# Swapping interface residues on a minibinder for an I36-family inhibitor

The binder covers a patch where the target's strands meet its loops. An exposed tryptophan sits on one side and a loop phenylalanine near the middle. A second loop adds small and greasy residues, and polar backbone runs between them. The target is an actinomycete protein of peptidase inhibitor family I36, and the binder is a 68-residue helical minibinder.

Structures and binding outcomes alike are computed: each verdict is a prediction drawn from a modelled interface, and nothing was measured. Each mutant was compared with the baseline, the best design so far, and its swaps were carried forward only if it was predicted to bind better.

Target sequence: MHRRTIKGIAVAALVTAASFSTATPASAGQCTLNACGVVINESRHAAFIGEWCGNPGKICSYKVLMPGEHSQKYFRDTDGFNLQCDGVVQWGYGGSTSNQRAHVDVKISDFNTVYIRYQGC

Starting binder sequence: QSIEQKYPMINKKEMVEKLSNVPEFVALSEKEQIKLFKEVLTENFGDYVEDKDLDKLAKEVIKELNAQ

Computed backbone of the complex, before any changes:
Amino acid sequence: MHRRTIKGIAVAALVTAASFSTATPASAGQCTLNACGVVINESRHAAFIGEWCGNPGKICSYKVLMPGEHSQKYFRDTDGFNLQCDGVVQWGYGGSTSNQRAHVDVKISDFNTVYIRYQGC
Amino acid sequence: QSIEQKYPMINKKEMVEKLSNVPEFVALSEKEQIKLFKEVLTENFGDYVEDKDLDKLAKEVIKELNAQ
Repeated sequence: MHRRTIKGIAVAALVTAASFSTATPASAGQCTLNACGVVINESRHAAFIGEWCGNPGKICSYKVLMPGEHSQKYFRDTDGFNLQCDGVVQWGYGGSTSNQRAHVDVKISDFNTVYIRYQGC
Repeated sequence: QSIEQKYPMINKKEMVEKLSNVPEFVALSEKEQIKLFKEVLTENFGDYVEDKDLDKLAKEVIKELNAQ
């Protein structure tokens, strides 16, 4: 557990002992320093979200994220998204945008809030 | 070229906001904050972002966190 770093021990203790703690800071699907991955579907079409499995990995099991939904409805920490149609995502409010291909599992970090702005179905 | 231009998934403002809500992190010295946050960034972005860019990012985020 604590062999990772001295500060990794402190991070693990913060993450575990406080309301923002998890058992391991490296695990997929766990929030880090009370930061959790979030996806917000502002497009007019369903998209897919889930937890990340494996290395390099993929989304293990998809949940449907309907137009207007926030991923916190399904997961405290969301690890990835997959668009139904080619679209545009924004990395946090006021952040950069990316064109994103449909049917590709995209991993997000615990520090990401991803807005699905558009899907061109 | 800024780190956010090079890596679209990185949003420094969001990182500063989220860290400012962790009192135990805020209470650490700046040196400890940089070291710890660099470890966190490596775990979250190490597969996609060059280590020299993560070093720079950690310093920039912590500088901004402590300037507030």

In the starting model, binder Met9 lay on target Trp91, Lys18, Phe37 and Val40 gathered around target Phe111, and Leu19, Val22 and Phe25 covered target Leu33.

## E14Q + L19N

Both residues sit in the binder's first helix. Glu14 packed on target Asn112 and hydrogen-bonded to the backbone and side chain of Thr113, while Leu19 packed on target Leu33. For the E14Q + L19N mutant, the interface with the target was predicted to bind far worse. The model could not place the mutant reliably, so there are no new contacts to read. Glutamine lacks glutamate's negative charge and asparagine is a polar fit for greasy Leu33; either could be to blame.

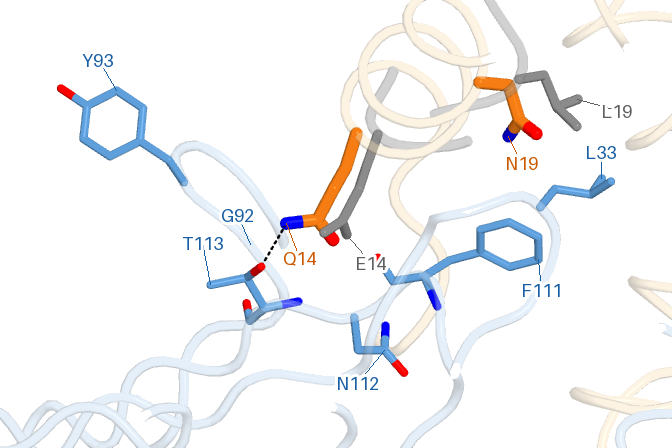
Close-up of E14Q + L19N near target Leu33, Phe111, Asn112 and Thr113, with the old side chains gray, the new ones orange and the target's residues blue. In every panel, a dashed line is a polar contact in that particular model; the description keeps to bonds found in a majority of the models.

## E4N + K18Q

Glu4, in the loop before helix 1, only grazed target Ser96. Lys18, in helix 1, packed on target Ala35 and Phe111. What was modelled here was E4N + K18Q, and it was predicted to impair binding to the target. Asn4 still grazed Ser96, but Gln18 kept only Ala35. Binder Asn44 picked up Phe111, and Glu14 lost its packing on Asn112. The missing positive charge at position 18 may have mattered, though the two swaps were not separated.

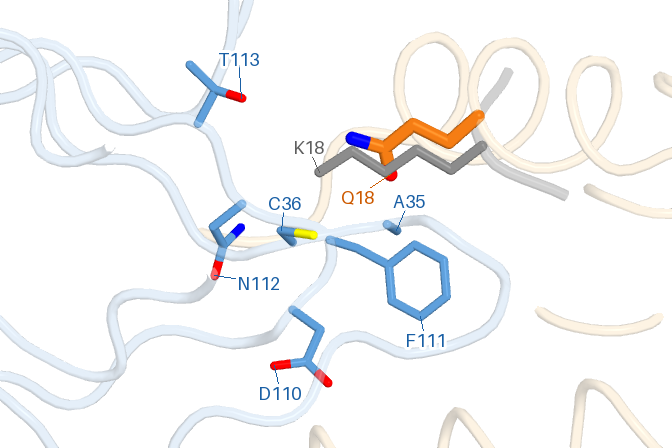
Close-up of K18Q near target Ala35, Phe111 and Thr113.

## E4S + N11L + N44Y

Glu4 grazed target Ser96 as before. Asn11, also in the first loop, hydrogen-bonded to the backbone of Trp91. Asn44, in helix 3, packed on target Ser109 and hydrogen-bonded to the backbone of Asp110. Scored the E4S + N11L + N44Y mutant; predicted verdict, strongly detrimental. No trustworthy placement came out of the model. Leucine cannot make a side-chain hydrogen bond as Asn11 did, which is one plausible cause among three swaps.

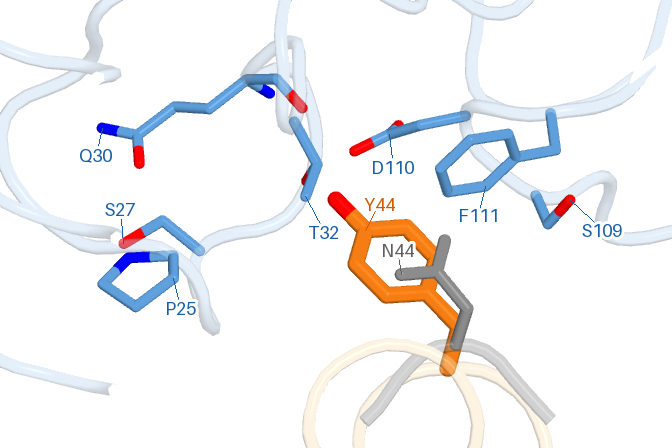
Close-up of N44Y, laid onto the earlier design's pose, near target Ser109, Asp110 and Phe111.

## E14G + E39D

Glu14 held target Asn112 and Thr113 as described above. Glu39, in helix 3, had no steady contact with the target. Let's talk about E14G + E39D: it was predicted to hurt binding badly. The mutant's position on the target was too uncertain to interpret. Glycine has no side chain with which to replace Glu14's contacts, so that swap is the likelier culprit, though not a proven one.

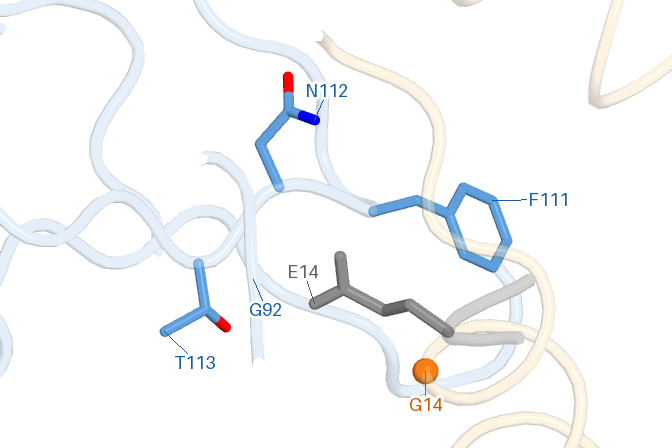
Close-up of E14G near target Phe111, Asn112 and Thr113.

## E14M + F25D + E39L

Glu14 again started from its contacts with target Asn112 and Thr113. Phe25, in helix 2, packed on target Leu33, and Glu39 touched nothing steadily. For the E14M + F25D + E39L mutant, the interface was predicted to bind far worse. Once more the model gave no dependable arrangement. Methionine cannot stand in for a charged hydrogen-bonding group, and aspartate is a poor match for Leu33; the trial does not divide the blame.

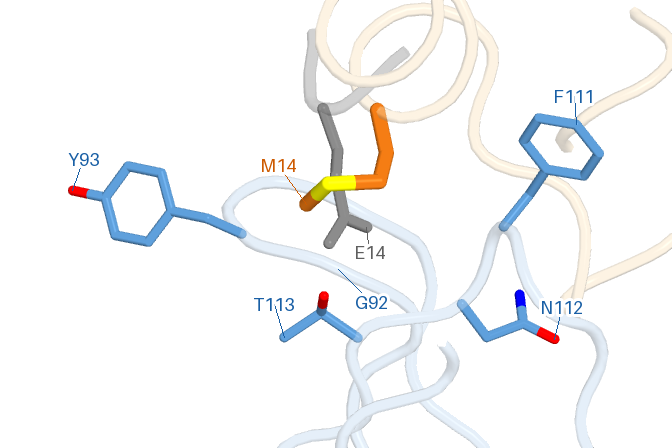
Close-up of E14M near target Gly92, Asn112 and Thr113.

## P8K + E14K + Y48V

Pro8, in the first loop, brushed target Trp91, Ser96 and Ser98. Glu14 held Asn112 and Thr113, and Tyr48, in the loop after helix 3, brushed target Lys107. What was modelled was P8K + E14K + Y48V, and it was predicted to impair binding severely. The model did not settle on a docked position. Lysine reverses the charge at position 14, a probable but unisolated reason.

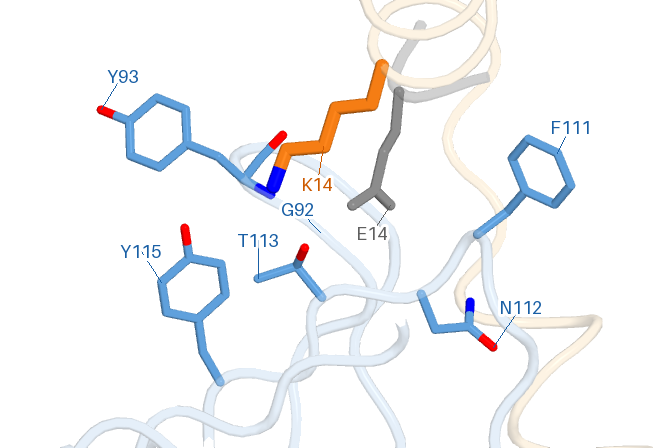
Close-up of E14K, laid onto the earlier design's pose, near target Asn112, Thr113 and Tyr115.

## M9F + N44Q + I62V

Met9, in the first loop, packed on target Trp91 and made a backbone hydrogen bond to Asn112. Asn44 packed on Ser109 and bonded to the backbone of Asp110. Ile62, in helix 4, had no steady target contact. Scored the M9F + N44Q + I62V mutant; predicted verdict, beneficial, and it became the baseline. Phe9 kept both of Met9's contacts. Gln44 kept Asn44's and also packed on Asp110, while binder Leu36 lost its packing on target Val11. Glutamine's extra length may have helped, but the swaps were made together.

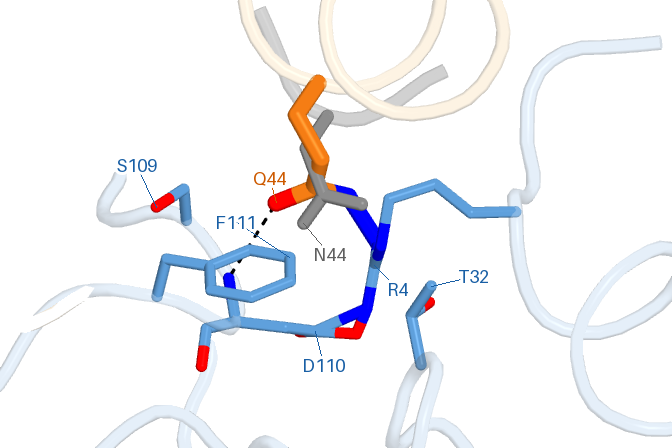
Close-up of N44Q near target Thr32, Ser109 and Asp110.

## P8L + D53F

Pro8 brushed target Trp91, Ser96 and Ser98, and Asp53, in helix 4, made no steady contact. Let's talk about P8L + D53F: it was predicted to hurt binding a great deal. The modelled placement was not reliable enough to show why, and the light contacts lost do not explain so large a drop.

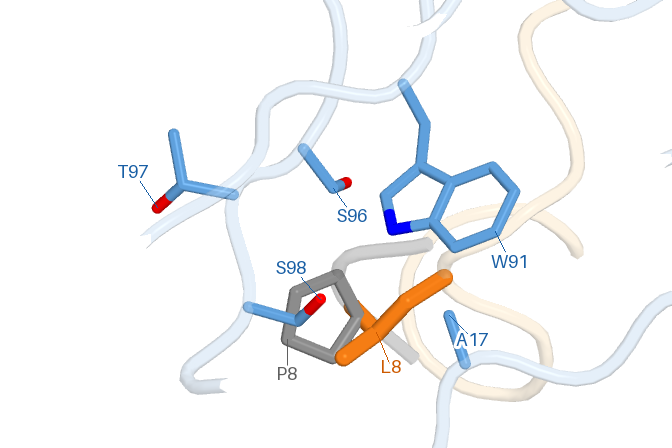
Close-up of P8L near target Trp91, Ser96 and Ser98.

## V40Q

Val40, in helix 3, packed on target Thr32 and Phe111. For the V40Q mutant, the interface was predicted to bind far worse. The binder shifted on the target: Gln40 touched Thr32 and Leu33 but no longer Phe111. Lys18 gained a hydrogen bond to the backbone of Cys36, and Gln44 reached Phe111. As the only swap, V40Q carries the loss, probably because a polar side chain suits greasy Phe111 poorly.

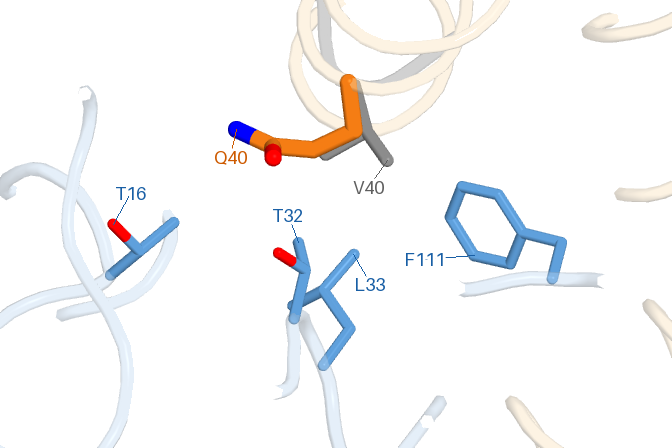
Close-up of V40Q, with the old binder laid onto the new pose, near target Thr32, Leu33 and Phe111.

## F9I + K38H

Phe9 packed on target Trp91 and made a backbone hydrogen bond to Asn112. Lys38, in helix 3, had no steady contact. What was modelled was F9I + K38H, and it was predicted to enhance binding, making it the new baseline. Ile9 kept both contacts, His38 still touched nothing steadily, and Gln44 gained a hydrogen bond to target Thr32. Isoleucine remains greasy against Trp91, which fits the result, but the contacts do not show which swap helped.

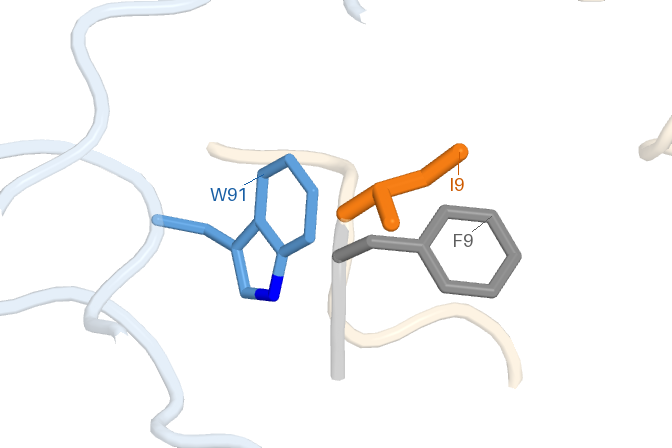
Close-up of F9I against target Trp91.

## K18V

In this baseline Lys18 packed on target Ala35 and Phe111 and hydrogen-bonded to Thr113. Scored the K18V mutant; predicted verdict, strongly detrimental. Val18 kept the packing but, being nonpolar, could not keep the hydrogen bond. Glu14 lost its bond to the Thr113 side chain, and Leu19 its packing on Leu33 and Phe111, while Glu14 gained Gly92 and Gln44 gained Phe111. This was a lone swap, so the loss belongs to it, and the missing polar, charged group is the likely reason.

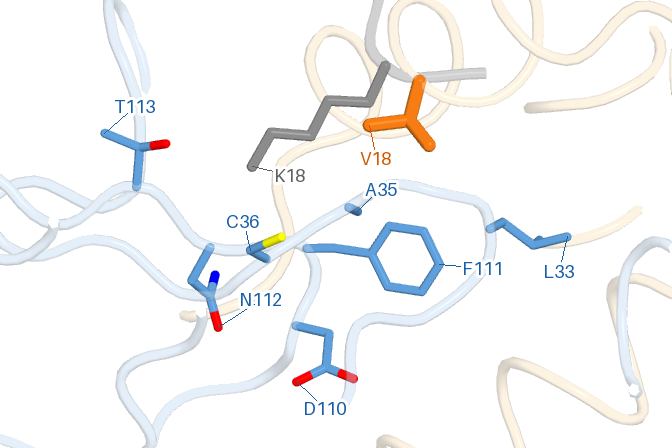
Close-up of K18V near target Ala35, Phe111 and Thr113.

## P8Y + I9E + E39K

Pro8 brushed target Trp91, Ser96 and Ser98. Ile9 packed on Trp91 with a backbone hydrogen bond to Asn112, and Glu39 had no steady contact. Let's talk about P8Y + I9E + E39K: it was predicted to hurt binding severely. The model offered no clear docking. A charged glutamate is a poor partner for Trp91's greasy face, though its companions may share the blame.

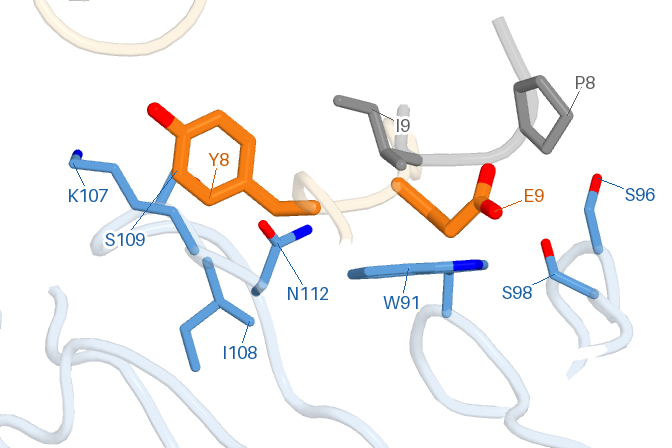
Close-up of P8Y + I9E, laid onto the earlier design's pose, near target Trp91, Ser98 and Asn112.

## E43D + Q44P

Glu43, in helix 3, packed on target Ile6 and Lys7. Gln44 packed on Ser109 and Asp110 and hydrogen-bonded to Thr32, to the Asp110 side chain and to the Asp110 backbone. For the E43D + Q44P mutant, the interface was predicted to bind far worse. Asp43 bonded to Ser27 instead, and Pro44 kept only Ser109. Lys18 gained bonds to the backbones of Cys36 and Asp110, while Leu19 lost Phe111. Proline's nonpolar side chain cannot replace glutamine's hydrogen bonds, a likely cause, though E43D came with it.

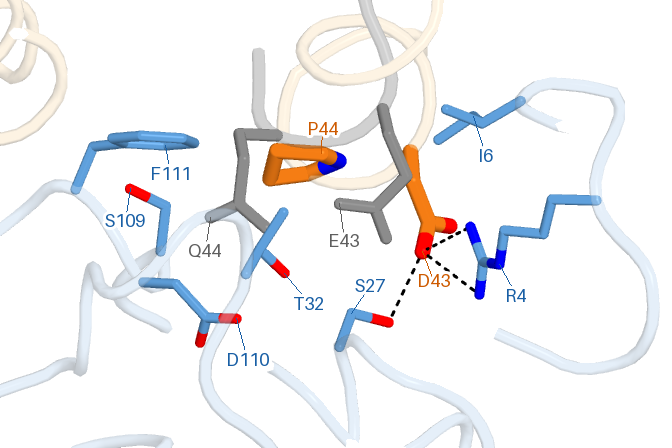
Close-up of E43D + Q44P near target Ser27, Thr32, Ser109 and Asp110.

## K18R + L28K

Lys18 packed on target Ala35 and Phe111 and bonded to Thr113. Leu28, in the loop between helices 2 and 3, had no steady contact. What was modelled was K18R + L28K, and it was predicted to impair binding. Arg18 kept all of Lys18's contacts and added hydrogen bonds to the backbones of Cys36 and Asp110, yet the binder shifted. Lys28 still made no steady contact. The contacts do not explain the loss.

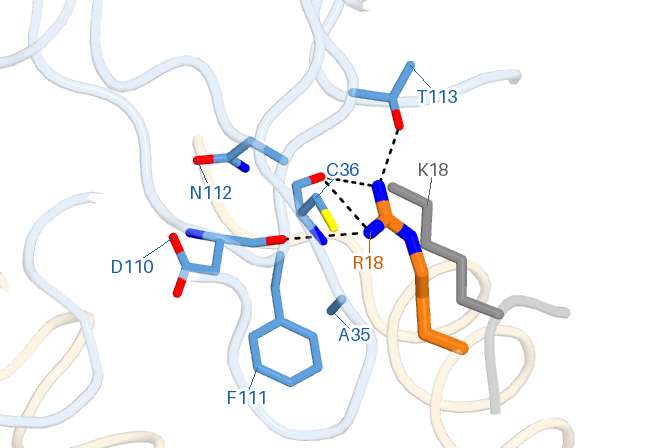
Close-up of K18R near target Ala35, Cys36, Asp110 and Phe111.

## V22L + E24F + E43I

Val22, in the loop after helix 1, grazed target Leu33 and Asn34. Glu24, in helix 2, packed on Ala18 and Phe20, and Glu43 packed on Ile6 and Lys7. Scored the V22L + E24F + E43I mutant; predicted verdict, strongly detrimental. The binder shifted: Leu22 packed on Leu33 and Asn34, Phe24 packed on Leu33, and Ile43 merely grazed Val15. Leu19 and Phe25 lost Leu33, and Lys18 lost its bond to Thr113. The bulkier side chains may have crowded out established contacts.

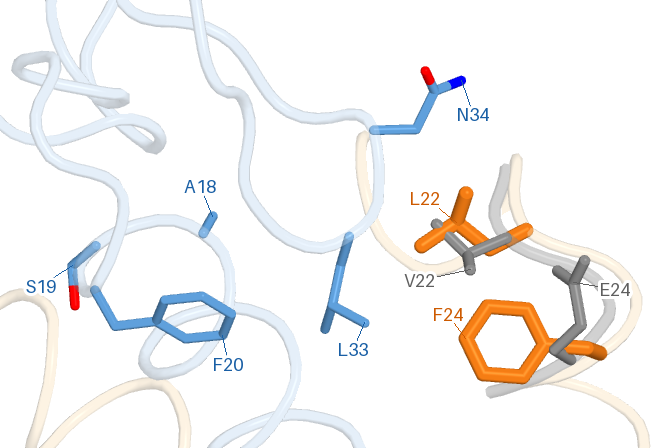
Close-up of V22L + E24F near target Ala18, Phe20, Leu33 and Asn34.

## Y48R

Tyr48, in the loop after helix 3, only brushed target Lys107. Let's talk about Y48R: it was predicted to help binding, and it became the baseline. Arg48 packed on Lys107 and hydrogen-bonded to its backbone, despite the like charges close together. Binder Asp47 also formed a salt bridge with Lys107. This was a single swap, so the gain is its own; the added polar contacts probably outweighed the repulsion.

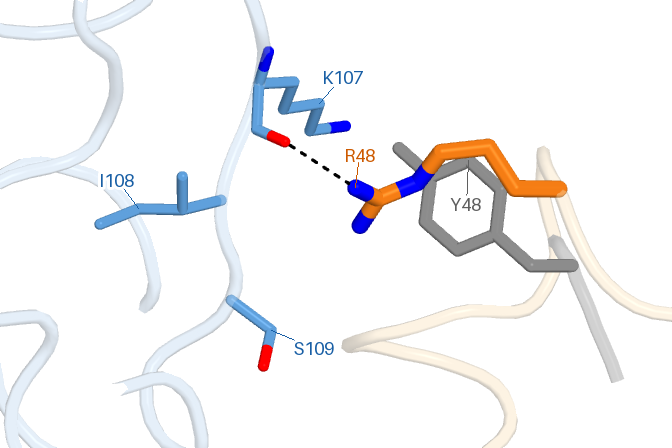
Close-up of Y48R near target Lys107, Ile108 and Ser109.

## The final design

The Y48R mutant was the best design overall. It carries M9I, K38H, N44Q, Y48R and I62V relative to the start, and was predicted to bind far better than the starting design.

Final binder sequence: QSIEQKYPIINKKEMVEKLSNVPEFVALSEKEQIKLFHEVLTEQFGDRVEDKDLDKLAKEVVKELNAQ

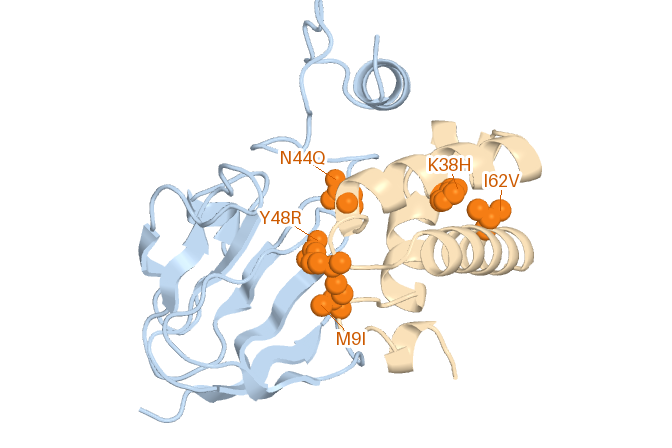
The whole final complex, with the target pale blue, the binder pale orange and the side chains that differ from the start as orange spheres.

## What this target wants from a binder

The predictions favor a greasy side chain at binder position 9 against target Trp91. Methionine, phenylalanine and isoleucine all kept that contact, while glutamate appeared only in a failing combination. They also favor a nonpolar residue at position 40 beside Phe111, where glutamine alone was costly.

Position 18 favors lysine, which pairs packing on Ala35 and Phe111 with a hydrogen bond to Thr113. Valine alone was far worse; glutamine and arginine also fared worse, but in company. Glutamate at position 14 looks similarly valuable near Asn112 and Thr113: all four replacements came in far weaker mutants, though never alone.

At position 44 the predictions favor glutamine, which reaches Thr32, Ser109 and Asp110. Tyrosine and proline did poorly there, again with other swaps. At position 48, arginine is favored for Lys107's backbone, with Asp47 nearby to offset the charge.

More tentatively, it seems wise to keep Pro8 and Asn11, to keep Leu19 and Phe25 greasy near Leu33 and Phe111, and to avoid adding bulk around Leu33 at the expense of contacts already there. The swaps at 38 and 62 touched nothing steadily, so their value remains unknown.